# Fitting a minibinder to NADPH-dependent 7-cyano-7-deazaguanine reductase

The surface covered by the binder lay near the N-terminus of a bacterial NADPH-dependent 7-cyano-7-deazaguanine reductase. It consisted of a long helical stretch, with nonpolar side chains flanked by charged ones, and the loop and short helical segment that followed.

Target sequence: MTEQERQALAEKLAALREEALAHTEQALAYMARFGVRPEGRIQPFLPPEARQQHIDRLPYEHAVRQVVVYETEPGEFSAVCPFSGLPDYGVLRIEYVPGSWILELKSLKYYIVSWRNIGAAQEDLTAIIYQDLMRHLEDPEYLRVITVYNVRGGIRTTCTIDSREQGR

Starting binder, 69 residues: SKNEEKMKELIKLLKEKGISEEIIKLVKKMYEEGASFRMIFYFIIFLALDGRISDDDLIDIAEFILKNQ

Structure prediction before any mutation:
């Protein structure tokens, strides 16, 4: 196979990812039947409803507005760099004004830790966490998710997604 | 049958790539339960996304599957 043919096949495979992911439930069920667990690297590619990570929520039934801030200690937010295979460490900060729901802190903590061994670029992980939190909160007045990785090679990277900056 | 020969060749390729025996057993069971080669192909792409198969190995496996359709 020529390098050009190999590249064309790689591009075709990238285009087939969504078709393959459309069968995620079947693939996971099949693995479970035989006692095989995924290595967790699939989680960033799953549609939001298929992710197996659990976040509890509690009703917020007060008329008063409040800003809720959840911020990890430095180094408590971690995932694996998909290019180097080495862990990145940093901070996850979550800011929101509740609508109907607040995030339950213990389950949120386990959710955050669940990313520790998952390969994902910081930008992708920030987007995925934002989407997962928005789905569980449903109707927050706003949600802001910030990731900061510790300095590597003289660079500190900050990724920010704020629902108020998304189009209406 | 030709499909059984294709399946034997696919299993041989997976072993050469170092795919675990537990995954190979799963692929065999998928075939035995009537899964098409297209479904098996989607499962192999899923395994690559999960990190069980390298991108380079996925390309070689895909070449085999697509040439033997």
């Amino acid at each position: 196979m020529t390098e050009q043919e190999r590249q064309a096949l790689a591009e075709k495979l990238a285009a087939l990812r969504e078709e393959a992911l459309a069968h995620t439930e079947q693939a996971l069920a099949y693995m479970a039947r035989f006692g095989v667990r995924p290595e967790g690297r699939i989680q960033p590619f799953l549609p939001p409803e298929a992710r197996q990570q659990h976040i509890d929520r509690l009703p917020y039934e007060h008329a008063v507005r409040q800003v809720v801030v959840y911020e990890t200690e430095p180094g408590e937010f971690s995932a694996v760099c998909p290019f180097s295979g080495l862990p990145d460490y940093g901070v996850l900060r979550i800011e929101y004004v509740p609508g109907s729901w607040i995030l339950e802190l213990k389950s949120l903590k386990y959710y955050i830790v669940s990313w520790r061994n998952i390969g994902a670029a910081q930008e992708d992980l920030t987007a995925i966490i934002y989407q997962d939190l928005m789905r569980h909160l449903e109707d927050p007045e706003y949600l802001r998710v910030i990731t900061v990785y510790n300095v590597r090679g003289g660079i500190r990277t900050t990724c920010t997604i704020d629902s108020r900056e998304q189009g209406r | 049958s030709k499909n059984e020969e294709k399946m034997k060749e696919l299993i041989k390729l997976l072993k050469e790539k170092g795919i675990s025996e537990e995954i190979i057993k799963l692929v065999k069971k998928m075939y035995e339960e009537g899964a098409s080669f297209r479904m098996i192909f989607y499962f192999i792409i899923f395994l690559a996304l999960d990190g069980r198969i390298s991108d380079d190995d996925l390309i070689d496996i895909a070449e085999f599957i697509l040439k033997n359709q």

All structures and outcomes described here were computed, not measured.

Binder helix 3 occupied the middle of the site, with helix 4 toward the start of the target helix and helix 2 at its far end. Each variant was made from, and compared with, the best design so far, called the template. Residues belong to the binder unless labelled as the target's.

## The central helix and the helix 4 flank

The predicted verdict on F46->Y was greatly reduced binding. F46 had nestled among target T24, A27, L28 and I42, whereas the tyrosine variant could not be placed reliably on the target. A buried hydroxyl needs a hydrogen-bond partner, and this largely nonpolar pocket may not have offered a good one.

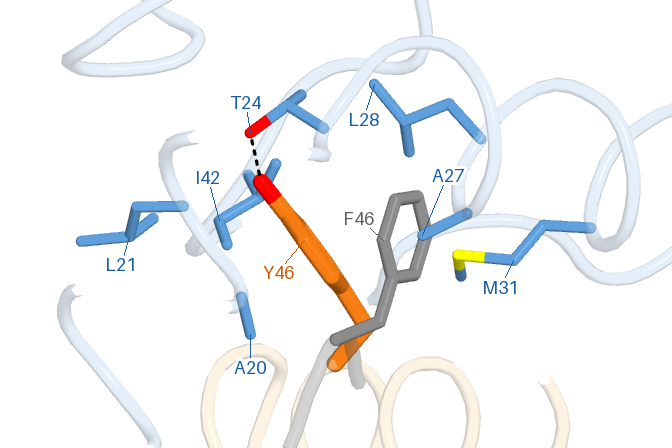
F46->Y near target T24, A27, L28 and I42, with the old side chain gray, the new one orange and target residues blue. Dashes in these pictures mark polar contacts in a single prediction; only those that persist from model to model count as bonds in the text.

I59->A was predicted to make the binder looser than the template. Isoleucine had rested against target R6, L9 and A10, while alanine only grazed target L9. F41 also lost its contacts with target L13 and L16. A methyl group was probably too small to fill the space between the helices.

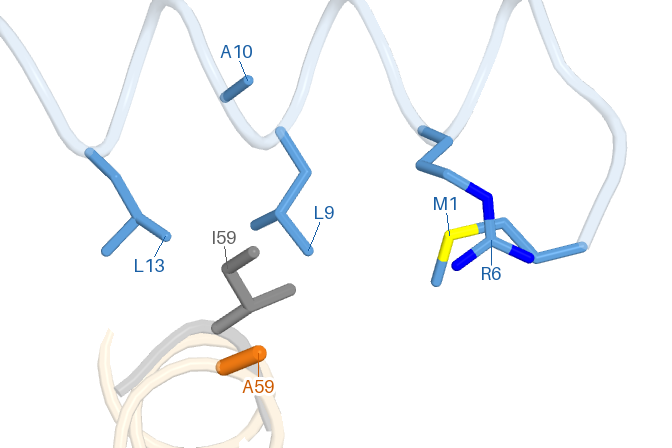
I59->A beside target R6, L9 and A10.

Together, F46->Y and A48->E were computed to be highly unfavorable for binding. A48 had made no consistent contact with the target, and the double mutant had no dependable binding mode. The tyrosine alone had done similar damage, so this variant revealed little about the glutamate.

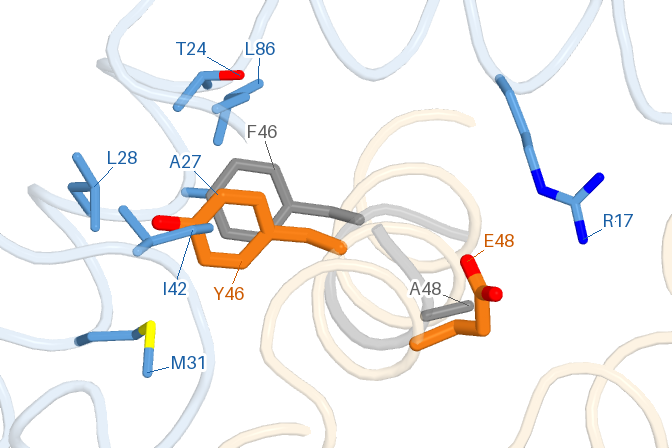
F46->Y and A48->E with target R17, T24, A27, L28 and I42.

The expected effect of A48->E alone was weaker binding. The glutamate formed a salt bridge with target R17, but L49 lost its contact with that arginine, and F41 parted from target L13 and L16. The new charge pair apparently did not repay the lost packing.

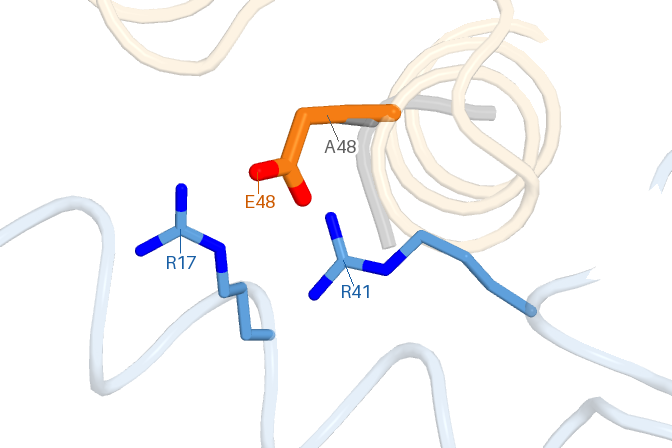
A48->E near target R17 and R41.

For L66->V, the computed verdict was reduced binding. Leucine had touched target K12, and valine touched both target L9 and K12, so the local contacts did not explain the loss. Distant contacts shifted too, including the loss of L26 against target M31. Valine's lower helix propensity may have contributed.

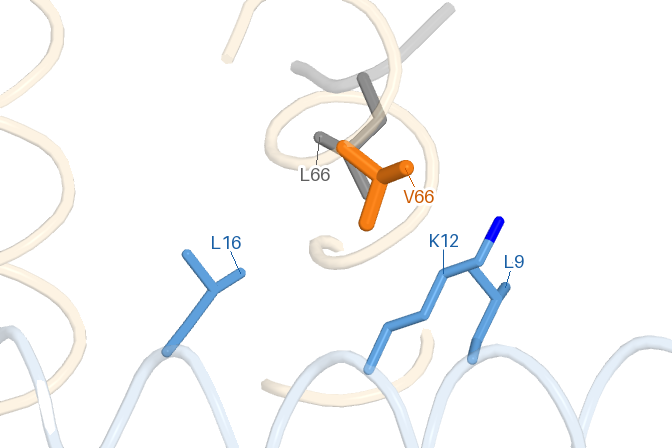
L66->V beside target L9, K12 and L16.

M39->S with L66->E was predicted to give a far looser binder. M39 had leaned on target H23 and L66 on target K12, but no convincing complex emerged once both were polar. Lost nonpolar packing was a plausible cause, although neither mutation could be singled out.

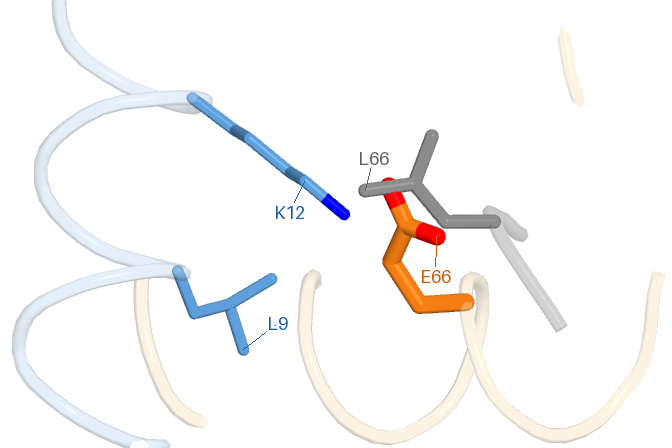
L66->E near target L9 and K12.

## The charged rim and the target loop

E33->I was modelled as strongly unfavorable for binding. E33 had formed a salt bridge with target R33, and with isoleucine there the binder's placement became uncertain. Despite the nearby rings of target Y30 and F34, this position seemed to need charge more than nonpolar bulk.

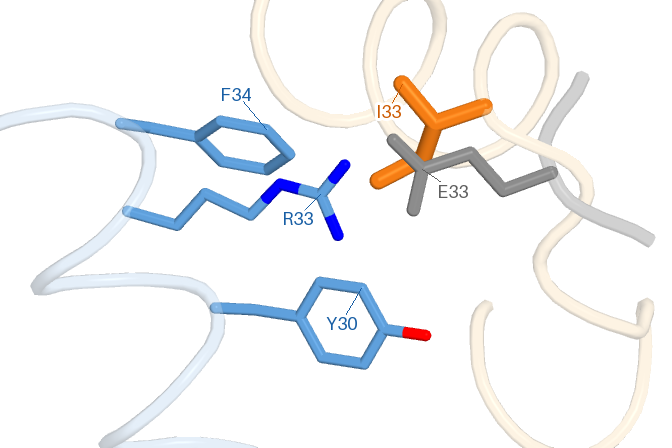
E33->I beside target Y30, R33 and F34.

With R52->E and A62->L, binding was expected to become much weaker. R52 had hydrogen-bonded to the backbone of target R37 and paired with target E39, while A62 sat against target L9 and L13. The variant found no trustworthy fit. Charge repulsion at the loop, crowding by the larger leucine, or both could have been responsible.

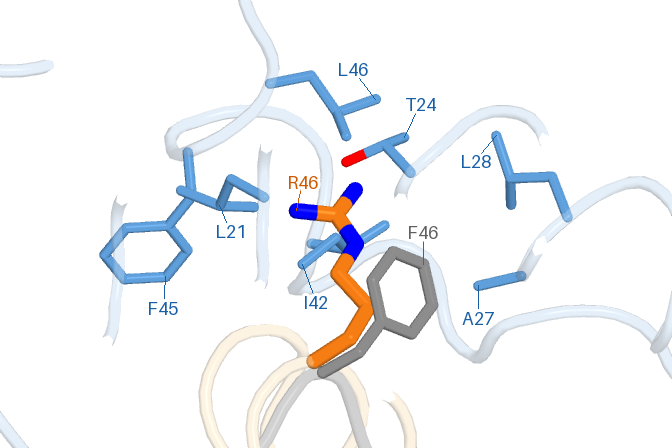
A62->L near target L9 and L13, with the variant overlaid on the template's pose.

The predicted verdict on I45->V with D50->E was sharply reduced binding. I45 had contacted target L13, R17 and A20, and D50 had hydrogen-bonded to the target backbone from E39 through I42. Both mutations preserved chemical character, yet the complex was no longer well defined. Length may have mattered at either site, since valine reaches less far and glutamate pushes its carboxylate farther out.

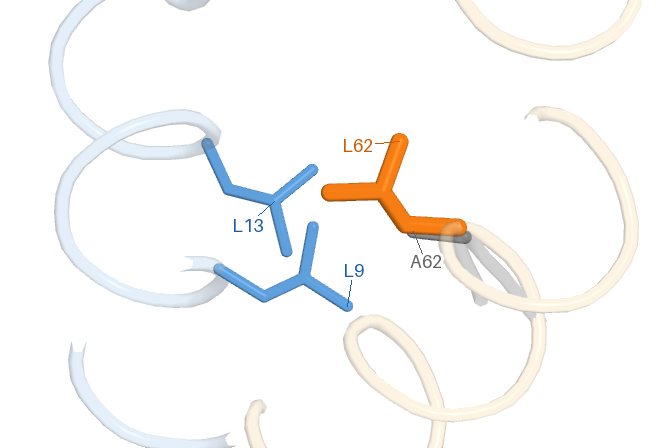
I45->V and D50->E with target R17, A20, P38, E39, G40 and I42.

D56->N was predicted to loosen binding greatly. D56 had held target R6 through a salt bridge and a backbone hydrogen bond, and the asparagine variant lacked a reliable docking position. Because the two side chains are nearly the same size, the missing negative charge was the likeliest cause.

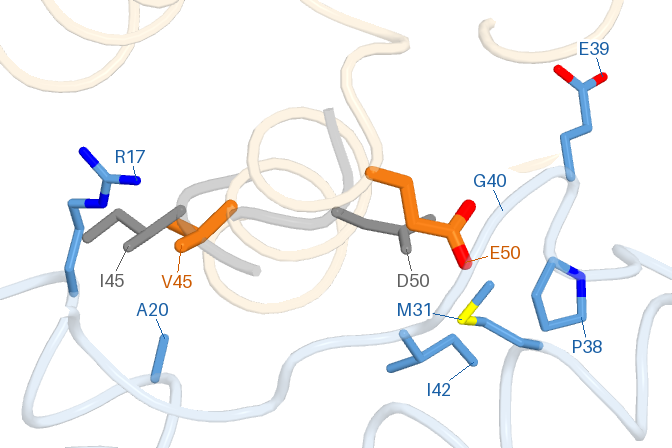
D56->N beside target R6.

## Helix 2 and the nonpolar core

L26->I combined with M39->N was computed to be very unfavorable. I26 kept the leucine's contacts with target Y30, M31, F34 and V36, while N39 scarcely reached target H23, where methionine had packed. I45 also lost target L13, and L49 lost target F45. This suggested a less snug helix 3, but the pair alone could not assign the blame.

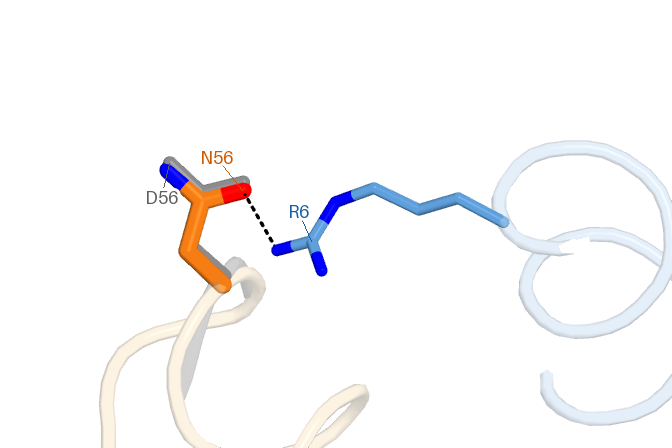
D56->N beside target R6.



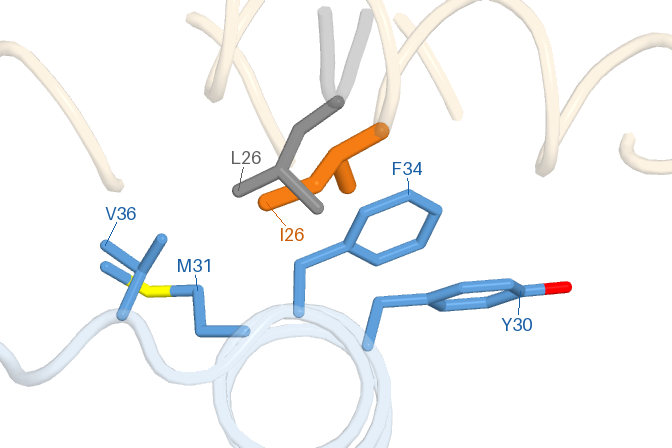
L26->I among target Y30, M31, F34 and V36.

The expected effect of E22->K with L49->M was stronger binding. K22 touched target V36, as glutamate had. M49 retained the contacts with target R17, L21, I42 and F45 and added a hydrogen bond between its backbone and that of target I42. Nearby, I45 gained target L16, though D50 lost some contact with the loop. Flexible methionine may have helped helix 3 settle, but the charge reversal could also have contributed. Both mutations were carried forward in the new template.

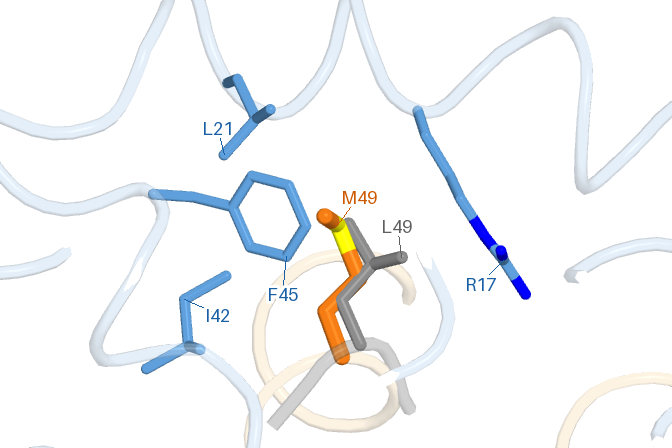
L49->M among target R17, L21, I42 and F45.

For E33->S with D55->E, the computed verdict was much reduced binding. In this template E33 had both hydrogen-bonded to target Y30 and paired with target R33, whereas D55 only brushed target R41. The variant could not be positioned with confidence. Loss of the E33 carboxylate would fit the earlier isoleucine result, though an effect of D55->E could not be excluded.

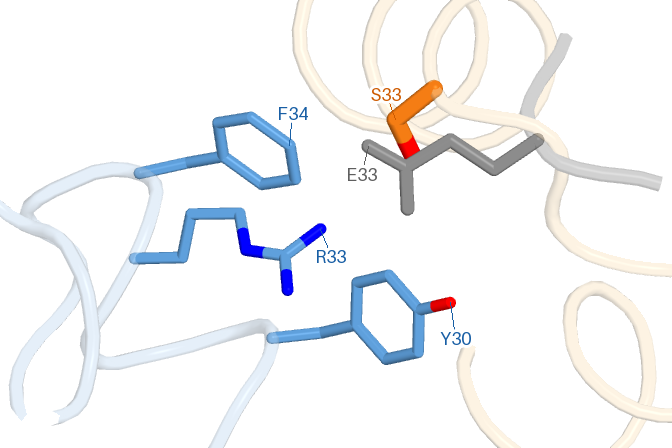
E33->S beside target Y30, R33 and F34.

D50->L was predicted to make the binder far looser than the template. Aspartate had lain against target P38 and I42 while hydrogen-bonding to the backbone of target E39 and G40. With leucine, no clear binding mode remained. The loop probably needed a short hydrogen-bond acceptor, a role that a hydrocarbon side chain cannot fill.

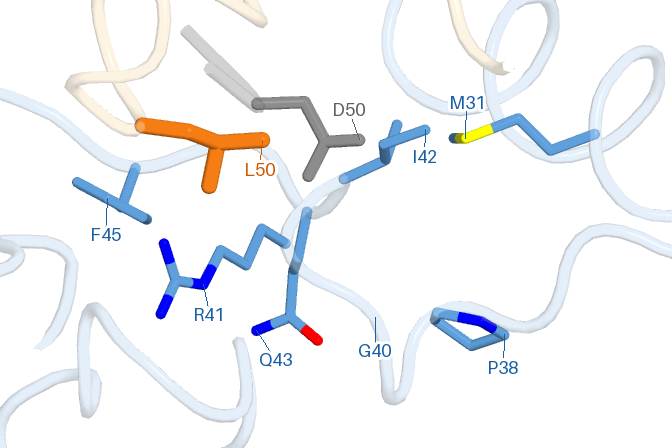
D50->L near target P38, G40, R41 and I42.

K25->N with F46->Y was modelled as highly unfavorable. K25 had only skimmed target F34, while F46 was surrounded by target T24, A27, M31, I42 and L46. The variant's position on the target was unresolved. Earlier results made tyrosine the main suspect, but K25->N was not tested alone.

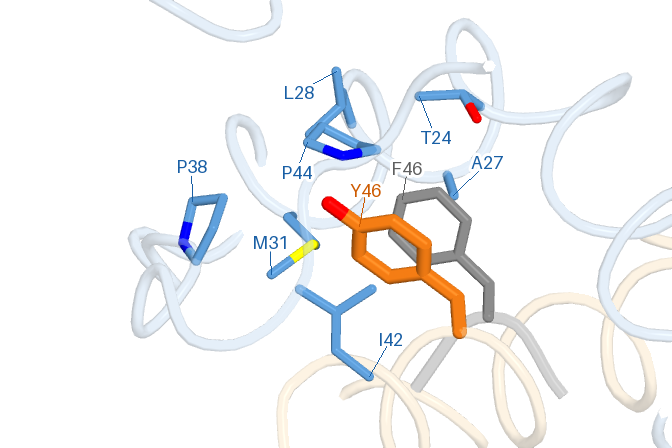
F46->Y among target T24, A27, L28, M31 and I42.

L26->H with Y42->V was expected to weaken binding greatly. Leucine had contacted target Y30, M31 and F34, and histidine kept only the last. Valine still touched target A20 and H23 but lost the tyrosine's packing and hydrogen bond with target E19. Each mutation thinned the interface, so either or both may have mattered.

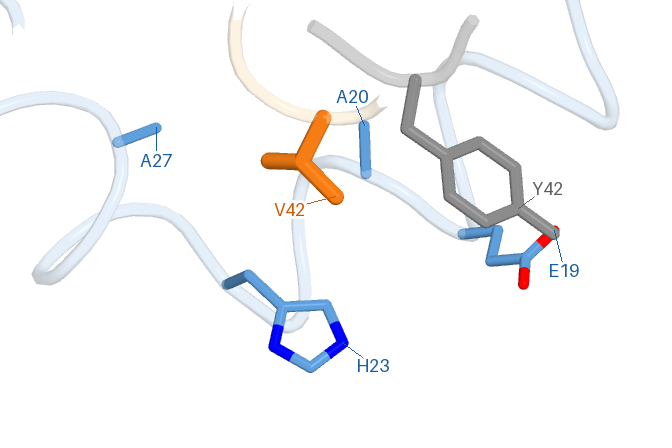
Y42->V beside target E19, A20 and H23.

The predicted verdict on L26->I alone was improved binding, and the mutation joined K22 and M49 in the template. Isoleucine met target Y30, M31 and F34 just as leucine had. Elsewhere, D50 and R52 gained packing against target E39, while the M49 backbone hydrogen bond and the L66 contact with target K12 disappeared. These exchanges did not clearly explain the gain. The result did point to M39->N as the likelier problem in the earlier pairing, although the templates differed.

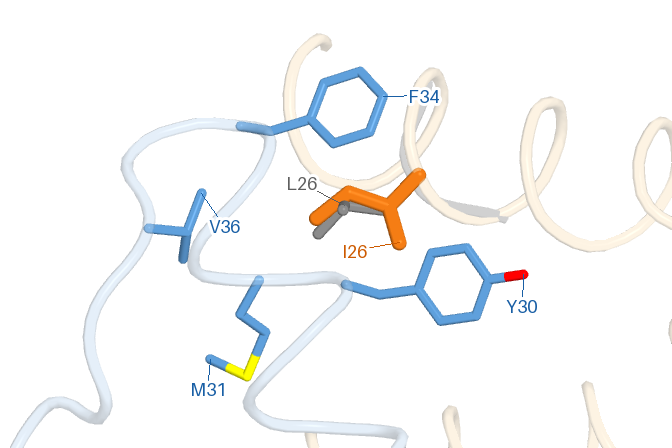
L26->I with target Y30, M31, F34 and V36.

On this template, F46->Y was predicted to give a looser binder and was not kept. This time the complex remained defined: tyrosine touched target T24, A27 and M31 but lost the phenylalanine's contacts with target L28, I42 and L46. M49 also lost target F45, and D50 its packing against target I42. The hydroxyl probably kept the ring from seating fully in the pocket.

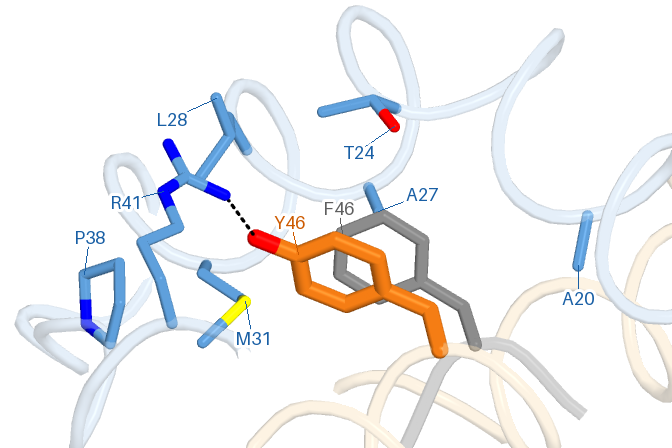
F46->Y near target T24, A27, L28 and M31.

## The interface as a whole

The best design carried E22->K, L26->I and L49->M. It had a confidently modelled interface and was predicted to bind far better than the starting binder.

Final sequence: SKNEEKMKELIKLLKEKGISEKIIKIVKKMYEEGASFRMIFYFIIFLAMDGRISDDDLIDIAEFILKNQ

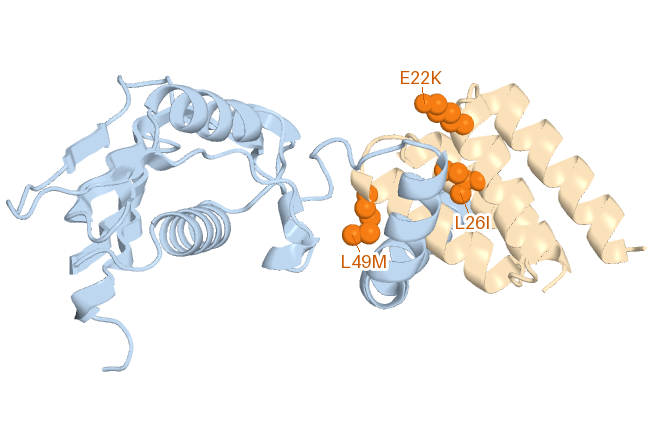
The final complex, with the target pale blue, the binder pale orange and the mutated side chains K22, I26 and M49 as orange spheres.

The predictions favored a nonpolar core on helix 3: phenylalanine at 46 in the pocket between the target's helix and loop, supported by F41, Y42, F43 and I45, with methionine at 39. Methionine at 49 was favored together with lysine at 22. On the flanks, the preference was for isoleucine at 26 against target Y30, M31 and F34, a substantial nonpolar side chain at 59, and leucine over valine at 66.

Around that core, the predictions favored aspartate at 50 for the target's loop backbone and acidic residues at 33 and 56 for target R33 and R6. R52 opposite target E39 also appeared useful, though it was changed only as part of a pair. They argued against adding a hydroxyl or a charge at 46, trimming nonpolar contacts, removing the rim's carboxylates, and gaining a salt bridge at 48 at the expense of packing.